# Side-chain swaps in a minibinder against SecB

The target is the protein-export chaperone SecB from Lactobacillaceae.

Target sequence: MTKDSKEKSRETVIKLVSYRVKDVSYHRYLSVSDYEKVDEDLKKPTINMQYGISEDAKHGKAEMSAHIVKPDQQQVGDITVVGFFDFRSDVTDFEQKKKLLAINGGAMLYPYLRATVSMVTALDNPDTTVLPTLNFVEQFEELNFKTTTSKFK

Starting binder sequence: GEERERRRVRRLEELLRRIFELERRIYRLARRGDRGEEYRRLVREFHRVFLEQDEVRAQLYQNNLAESRDLQEMEAFLQREMDRFREEQRRERQ

In silico complex, binder last:
């Protein structure tokens, strides 16, 4: 038996059990003057990430929302995806669960958010579908990345 | 094992380099307003490569703690490539 065969029997540390596209909204203003009246905070792209860990500490939830803005096309959009996760049973430390959910869970769920954003914006303008999500930390500077973690029932 | 995860990191780095190359070409065409056949071809290729990158990345993150050496190395590589890409884009806007 090879080293690789022995290591293939290890359990995954966190598993994405299921996910859903929770909300999709899209709006294009037909005049620049209407777009200019929009609240300046709503013209600022944002990613919001909310995490939850179940009361029995066995399950994780991540909700990711993107507020996307294309000023040159007077477009705004809001897309939300939700993912559900299970932790490996030997991961008992709550702070490690938070880290696994926020980093590993985030990285596993985020491609679905990005794909949904690309699909929605490509309906009207193929330009926006090529914005990469390759560096979550780097891209979040442009999107004002926000996170919270809580417990849920 | 360790050799399998290092192969995943190397593959992921290869895919990320290709993605940034495609993104540069796509962005340059888009800035000129050129959304013809070449632009559409590059966008399709970009989506195909990105799907593979997402799959390899998900496997890496599924199997490794966040503080693991393999994830740290991949994140450092990604940071360097993003920094280079951003600098190139800033220069082209001038």

Every structure and binding outcome here comes from prediction, not measurement.

## Arg57→Glu and Tyr61→Phe

Both swaps sit in binder helix 2. Arg57 hydrogen-bonds to the backbone of target Leu134, while Tyr61 lies against target Asn104 and Ala107 and bonds to Asn104 through its backbone.

The Arg57→Glu, Tyr61→Phe candidate shows poorer predicted binding, so the starting design remains the parent sequence. No reliable pose emerges, and the effects of the charge reversal and the missing hydroxyl cannot be separated.

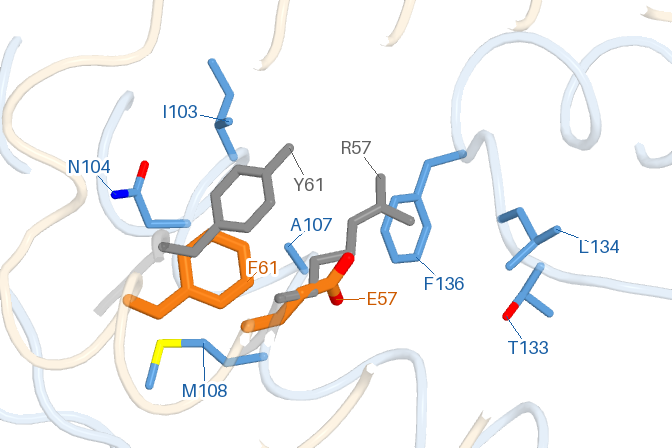
Tyr61→Phe and Arg57→Glu are overlaid on the parent's pose, with old side chains gray, new ones orange, and target residues including Asn104, Ala107 and Leu134 blue. Here and below, any dashes link polar atoms that lie close in one sampled model; some don't hold up in repeat predictions, and the text doesn't count them.

## Glu23→Tyr and Gln79→Ser

Glu23, in binder helix 1, has no steady target contact. Gln79, in helix 3, hydrogen-bonds to target Asn135.

Applied to the parent sequence, these swaps are predicted to disfavor binding. The candidate cannot be placed with confidence, though serine may be too short to reach Asn135.

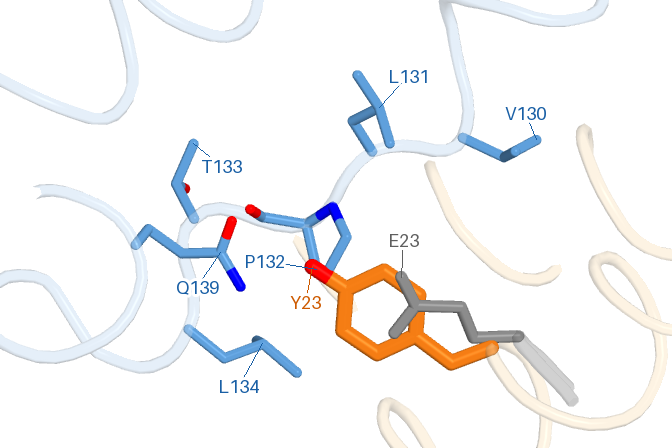
Glu23→Tyr is overlaid on the parent's pose near target Val130, Pro132 and Thr133.

## Gln53→Val and Met82→Arg

Neither Gln53 in binder helix 2 nor Met82 in helix 3 touches the target consistently.

Following Gln53→Val and Met82→Arg, the modelled complex shows impaired binding. Its geometry is uncertain, and the contacts do not explain the loss.

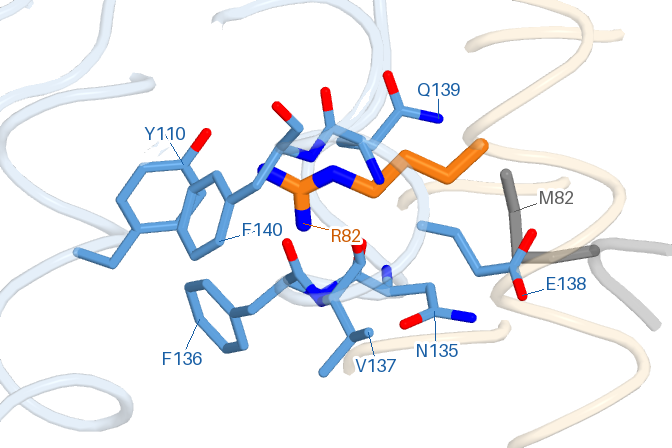
Met82→Arg is overlaid on the parent's pose near target Asn135, Val137 and Glu138.

## Glu23→Arg and Arg35→Lys

This candidate reverses the charge of binder Glu23, which has no regular target partner. It also puts lysine in place of Arg35, a loop residue salt-bridged to target Asp127.

Its predicted affinity, set against the parent sequence, comes out behind, with no dependable pose. Lysine keeps the charge but may not reproduce arginine's hydrogen-bonding geometry, although the swap at position 23 could equally be responsible.

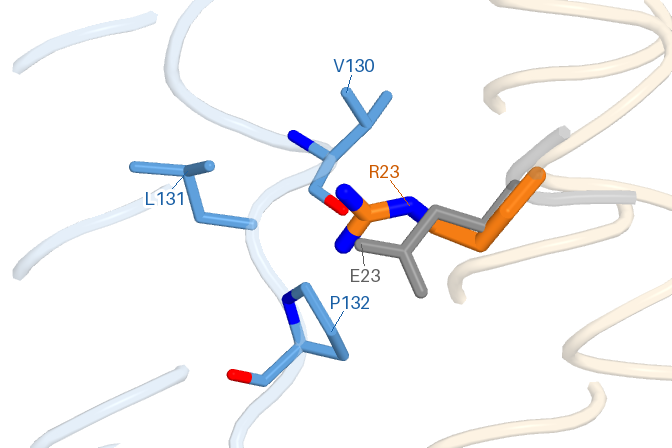
Glu23→Arg is overlaid on the parent's pose near target Val130, Leu131 and Pro132.

## Ala66→Pro and Asp70→Glu

Ala66, in the loop between binder helices 2 and 3, rests against target Lys99 and Ile103. Asp70, in helix 3, makes no lasting target contact.

The Ala66→Pro, Asp70→Glu candidate shows far better predicted binding and becomes the parent sequence. Pro66 keeps alanine's partners and adds target Leu100 and Asn104, while binder Glu67 gains a hydrogen bond to target Gln96. Glu70 has no steady partner in this model. Proline's ring restricts the backbone and offers more nonpolar surface, so it plausibly settles the loop against the target helix, but neither swap is tested alone.

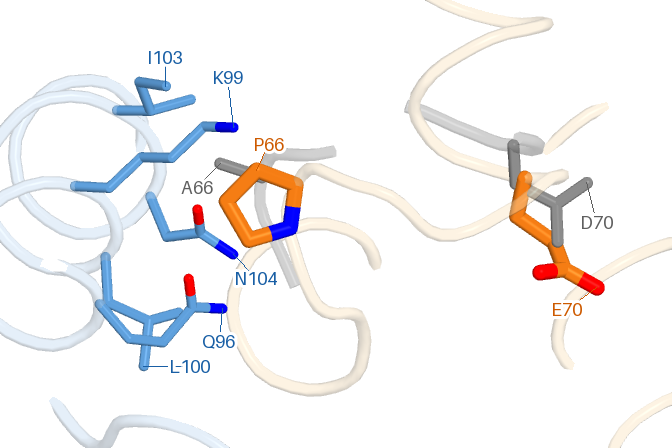
Ala66→Pro and Asp70→Glu are shown with target Gln96, Lys99, Leu100, Ile103 and Asn104.

## Phe50→Ile and Ala58→Val

In binder helix 2, Phe50 lies against target Arg114 and Val130, and Ala58 only grazes target Met108.

Applied to the parent sequence, the pair is predicted to favor binding, and both swaps carry forward. Ile50 retains phenylalanine's partners, Val58 sits against Met108, and binder Tyr61 now meets that methionine too. Valine's extra methyl groups may fill out a small hydrophobic cluster, though isoleucine could also contribute.

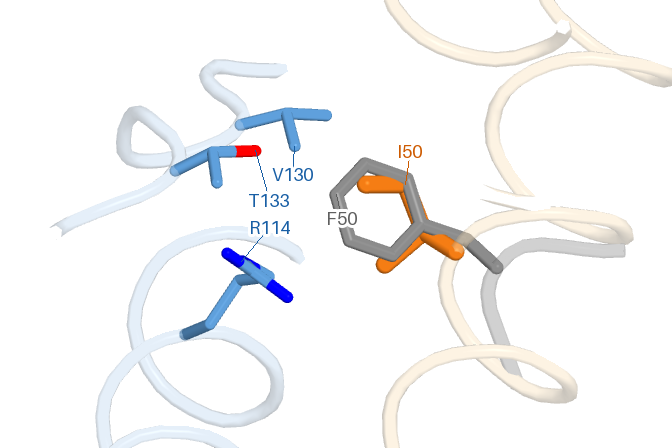
Phe50→Ile is shown with target Arg114, Val130 and Thr133.

## Ile50→Asp and Pro66→Thr

Binder Ile50 contacts target Arg114 and Val130, while loop residue Pro66 covers target Lys99, Leu100, Ile103 and Asn104.

Following these swaps, the complex shows greatly impaired predicted binding. Asp50 forms a salt bridge with Arg114 but loses Val130. Thr66 keeps Lys99 and Ile103 and hydrogen-bonds to Asn104, but loses Leu100. Binder Arg4 also pairs with target Glu11. Polar groups must shed water to make such contacts, so these gains probably fail to repay the lost nonpolar packing and loop rigidity.

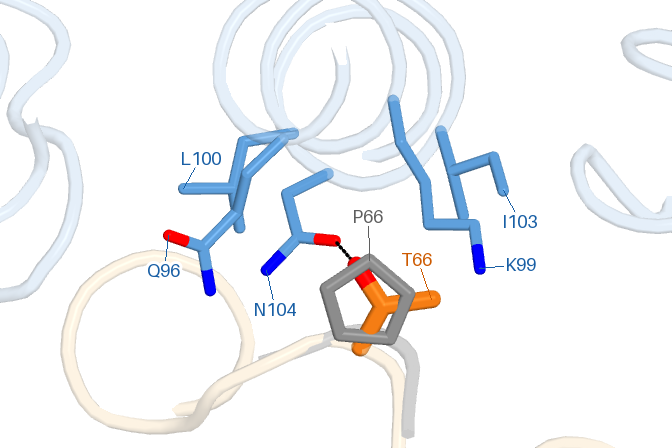
Pro66→Thr is shown with target Lys99, Leu100, Ile103 and Asn104.

## Gly1→Ser and Pro66→Leu

Gly1, at the binder's N-terminus, has no stable target contact. Pro66 sits along the target helix from Lys99 to Asn104.

The candidate's computed affinity comes out far behind that of the parent sequence. Leu66 touches only target Ile103, and the binder shifts. Its Gln62 loses a backbone hydrogen bond to target Ile14, and its Glu70 loses a salt bridge to target Arg10, both present in the current parent's model. Since Ser1 also lacks a partner, position 66 is the likelier cause, suggesting that hydrophobicity cannot replace proline's shape.

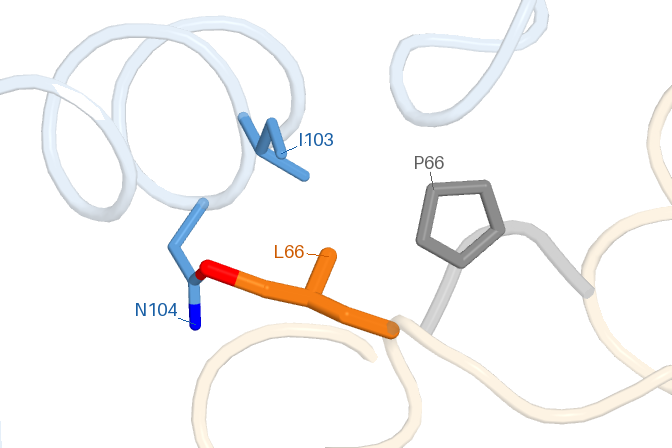
Pro66→Leu is shown near target Ile103 and Asn104, with the parent overlaid on the candidate's pose.

## Gln62→Leu and Gln79→Val

Gln62, in binder helix 2, makes backbone-to-backbone hydrogen bonds with target Val13 and Ile14 and leans on Met108. Binder Gln79 hydrogen-bonds to target Asn135.

This candidate shows much poorer predicted binding and has no trustworthy pose. Valine's side chain cannot hydrogen-bond to Asn135, which may matter. Leucine could in principle keep the backbone bonds, so any cost at position 62 would more likely involve side-chain fit.

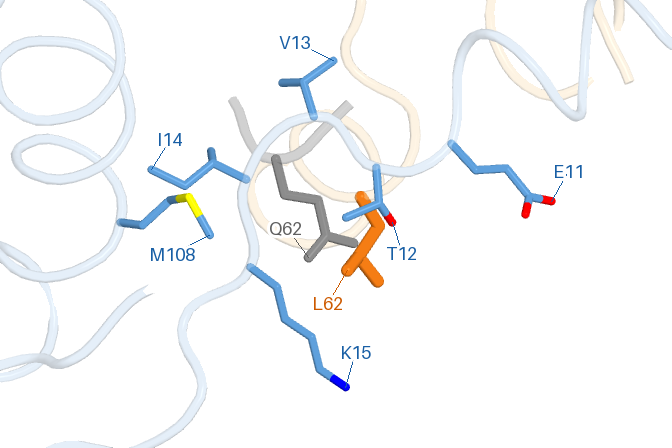
Gln62→Leu is overlaid on the parent's pose near target Val13, Ile14 and Met108.

## Asp54→Leu and Arg57→Tyr

In binder helix 2, Asp54 touches target Pro111 and forms a salt bridge with Arg114. One turn along, Arg57 bonds to the backbone of target Leu134.

Applied to the parent sequence, the swaps strongly disfavor binding in the prediction, leaving the binder's placement unresolved. Removing the countercharge to Arg114 is a plausible cause, but a poorly fitting tyrosine ring is also possible.

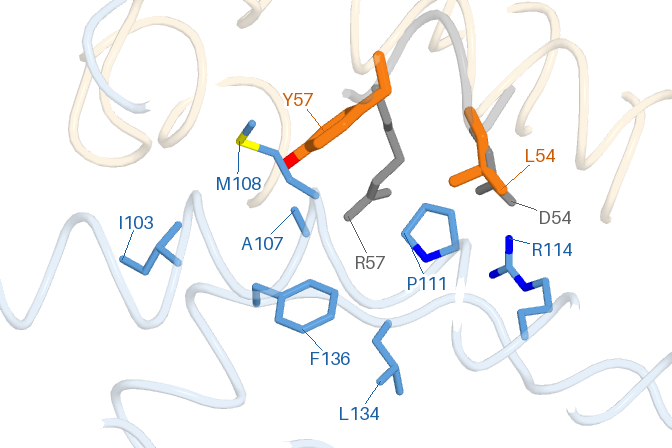
Asp54→Leu and Arg57→Tyr are overlaid on the parent's pose near target Pro111, Arg114 and Leu134.

## Val58→Phe and Ser68→Gln

Val58 in binder helix 2 nestles against target Met108, and loop residue Ser68 just brushes target Arg10.

Following Val58→Phe and Ser68→Gln, the modelled complex shows severely impaired binding. No new contacts can be assigned reliably. A space that accepts alanine or valine may be too tight for an aromatic ring, although the loop swap cannot be excluded.

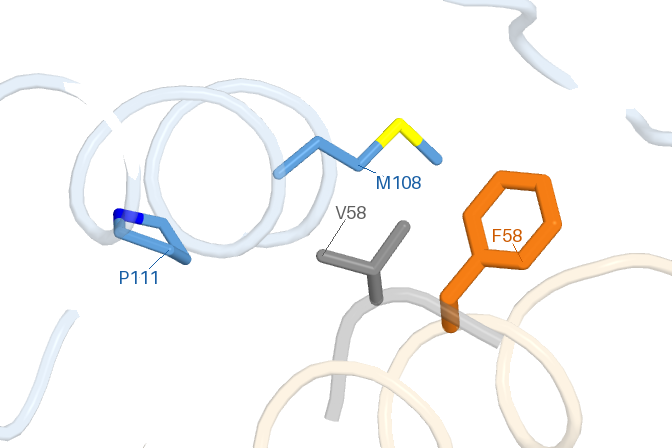
Val58→Phe is shown with target Met108 and Pro111.

## Gln62→Thr and Leu71→Trp

Binder Gln62 links to the backbone of target Val13 and Ile14 and contacts Met108. Leu71, in helix 3, scarcely reaches target Asn104.

Set against the parent sequence, this candidate's expected affinity comes out far behind, without a convincing pose. Threonine branches close to the backbone and could distort the end of helix 2, while tryptophan could crowd the neighboring loop.

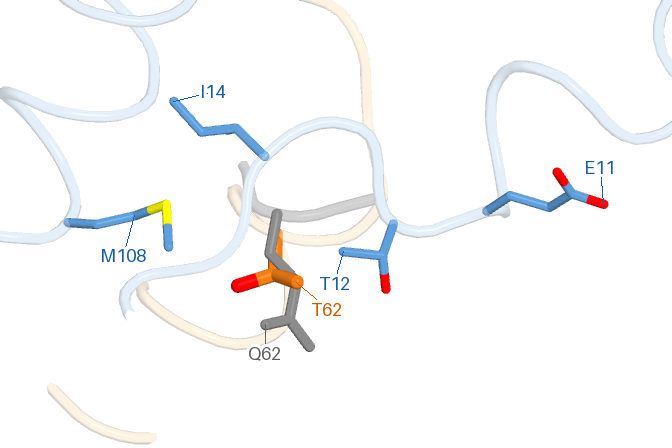
Gln62→Thr is shown with target Thr12, Ile14 and Met108.

## Glu75→Ser and Leu78→Phe

Both swaps fall in binder helix 3, where Glu75 lies against target Val137 and Leu78 against target Asn135.

The Glu75→Ser, Leu78→Phe candidate shows much poorer computed binding, and its position on the target is uncertain. Shortening one side chain while enlarging another a turn away may spoil the fit of this helix face.

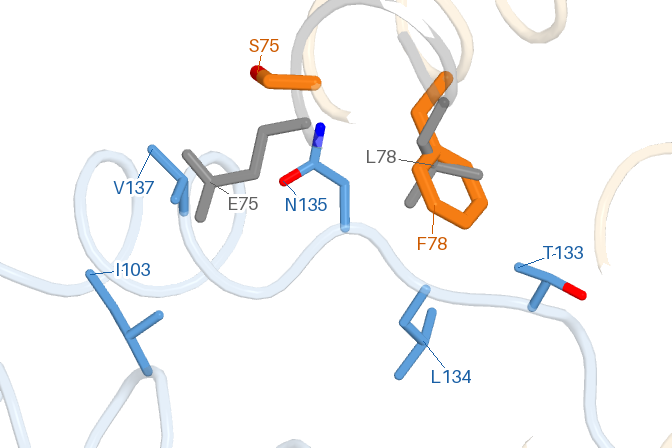
Leu78→Phe and Glu75→Ser are overlaid on the parent's pose near target Asn135 and Val137.

## Ile50→Arg and Glu70→Asp

Ile50 in binder helix 2 touches target Arg114 and Val130. Glu70 in helix 3 is salt-bridged to target Arg10.

Applied to the parent sequence, these swaps are expected to disfavor binding heavily. The pose moves, and Arg50 still touches Arg114 but loses Val130. Binder Arg50 and Arg57 both end up close to the like charge of Arg114. Asp70 has no steady partner, and binder Gln62 loses its backbone bond to target Ile14. Charge repulsion and aspartate's shorter reach may both contribute.

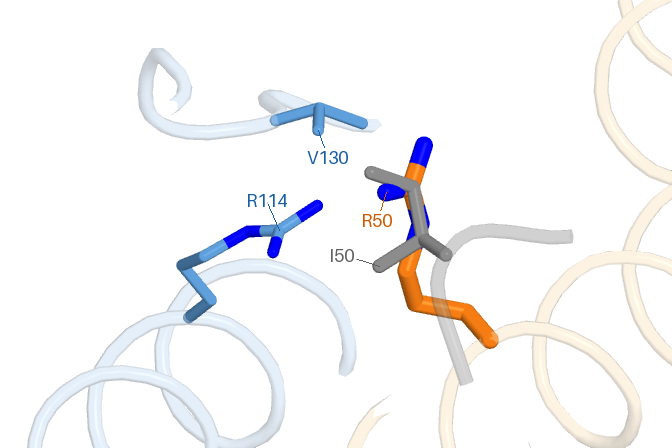
Ile50→Arg is shown with target Arg114 and Val130.

## Asn64→Gly and Leu65→Gly

In the binder loop, Asn64 hydrogen-bonds to target Arg10 and, through its backbone, to Asn104. Its neighbor Leu65 rests on target Val13 and Leu100.

Following the glycine swaps, the complex shows greatly impaired predicted binding. Gly64 holds no steady contact, and Gly65 only skims Asn104. The binder shifts, so that its Gln62 meets target Thr12 but loses the backbone bonds to Val13 and Ile14, and its Glu70 parts from target Arg10. Glycine probably costs the loop both its anchoring side chains and its stiffness.

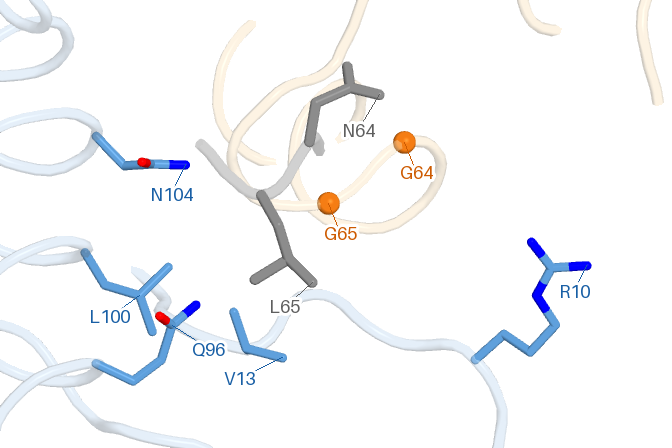
Leu65→Gly and Asn64→Gly are shown with target Arg10, Val13, Leu100 and Asn104.

## Leu65→Val and Glu67→Ala

Binder Leu65 contacts target Val13 and Leu100. In the same loop, Glu67 hydrogen-bonds to target Gln96 and forms a salt bridge with Lys99.

The candidate's predicted affinity falls far behind that of the parent sequence, and no clear pose is found. Valine may be too short for the hydrophobic patch, and alanine cannot make glutamate's polar contacts. Either could account for the drop.

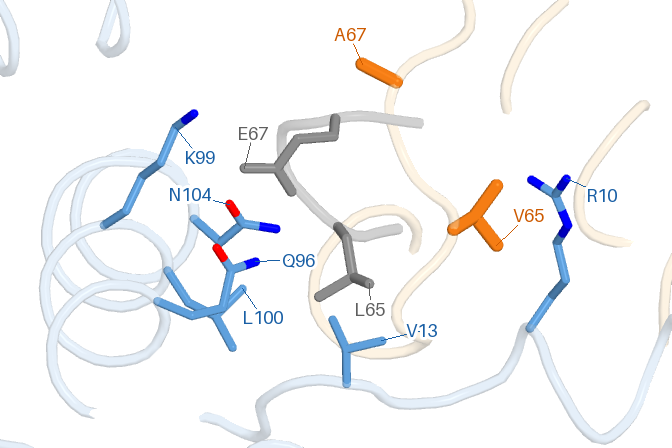
Leu65→Val and Glu67→Ala are overlaid on the parent's pose near target Val13, Gln96, Lys99 and Leu100.

## Arg57→Val and Leu65→Phe

Arg57 in binder helix 2 hydrogen-bonds to the backbone of target Leu134, and loop residue Leu65 sits against target Val13 and Leu100.

The Arg57→Val, Leu65→Phe candidate shows better predicted binding, and both swaps are kept. Val57 trades the hydrogen bond for nonpolar contact with target Ala107. Phe65 retains leucine's partners and extends to target Arg88 and Val91. The ring probably fills this patch more completely, and valine may help by removing a positive charge from the vicinity of target Arg114. Their shares are unknown, but the bond to Leu134 appears dispensable in this combination.

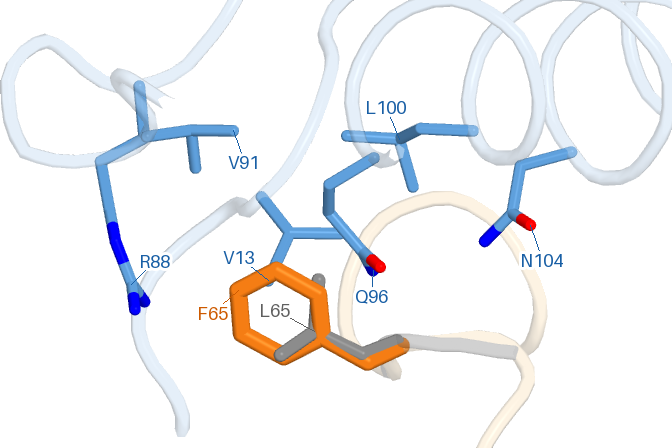
Leu65→Phe is shown with target Val13, Arg88, Val91 and Leu100.

## The resulting design and the target's preferences

The best design overall carries Phe50→Ile, Arg57→Val, Ala58→Val, Leu65→Phe, Ala66→Pro and Asp70→Glu. It is predicted to bind far better than the start, with a confidently modelled interface.

Final binder sequence: GEERERRRVRRLEELLRRIFELERRIYRLARRGDRGEEYRRLVREFHRVILEQDEVVVQLYQNNFPESRELQEMEAFLQREMDRFREEQRRERQ

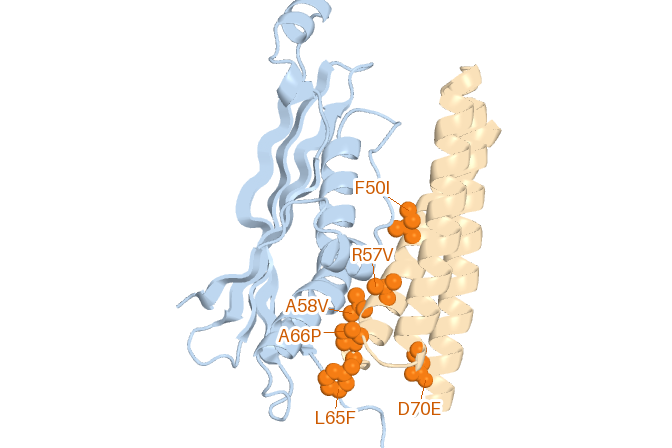
The whole final complex is shown with the target pale blue, the binder pale orange, and side chains that differ from the start as orange spheres.

Because every candidate carries two swaps, preferences at single positions are inferences. The predictions most clearly favor a firm, well-packed binder loop. That means a large hydrophobic residue at 65, such as phenylalanine, for the patch around target Val13 and Leu100, and proline at 66 against the target helix. Polar contacts surround them: binder Asn64 and Glu70 engage target Arg10, and binder Glu67 engages target Gln96 and Lys99.

Along helix 2, the predictions favor compact nonpolar side chains at 50, 57 and 58, facing target Arg114, Ala107 and Met108 respectively. They also favor keeping Asp54 as the countercharge to Arg114, along with Tyr61 and Gln62, whose backbones bond to target Asn104 and Val13. In helix 3, the favored design retains Glu75, Leu78, Gln79 and Met82 along target Leu134 to Glu138, and elsewhere it keeps Arg35 paired with target Asp127.

The predictions argue against either charge at binder position 50, an aromatic ring at 58, smaller side chains at 64, 65 and 67, and replacing Pro66 or Gln62. They favor adding close-fitting nonpolar contact while preserving the existing salt bridges, rather than giving up packing to gain new polar bonds.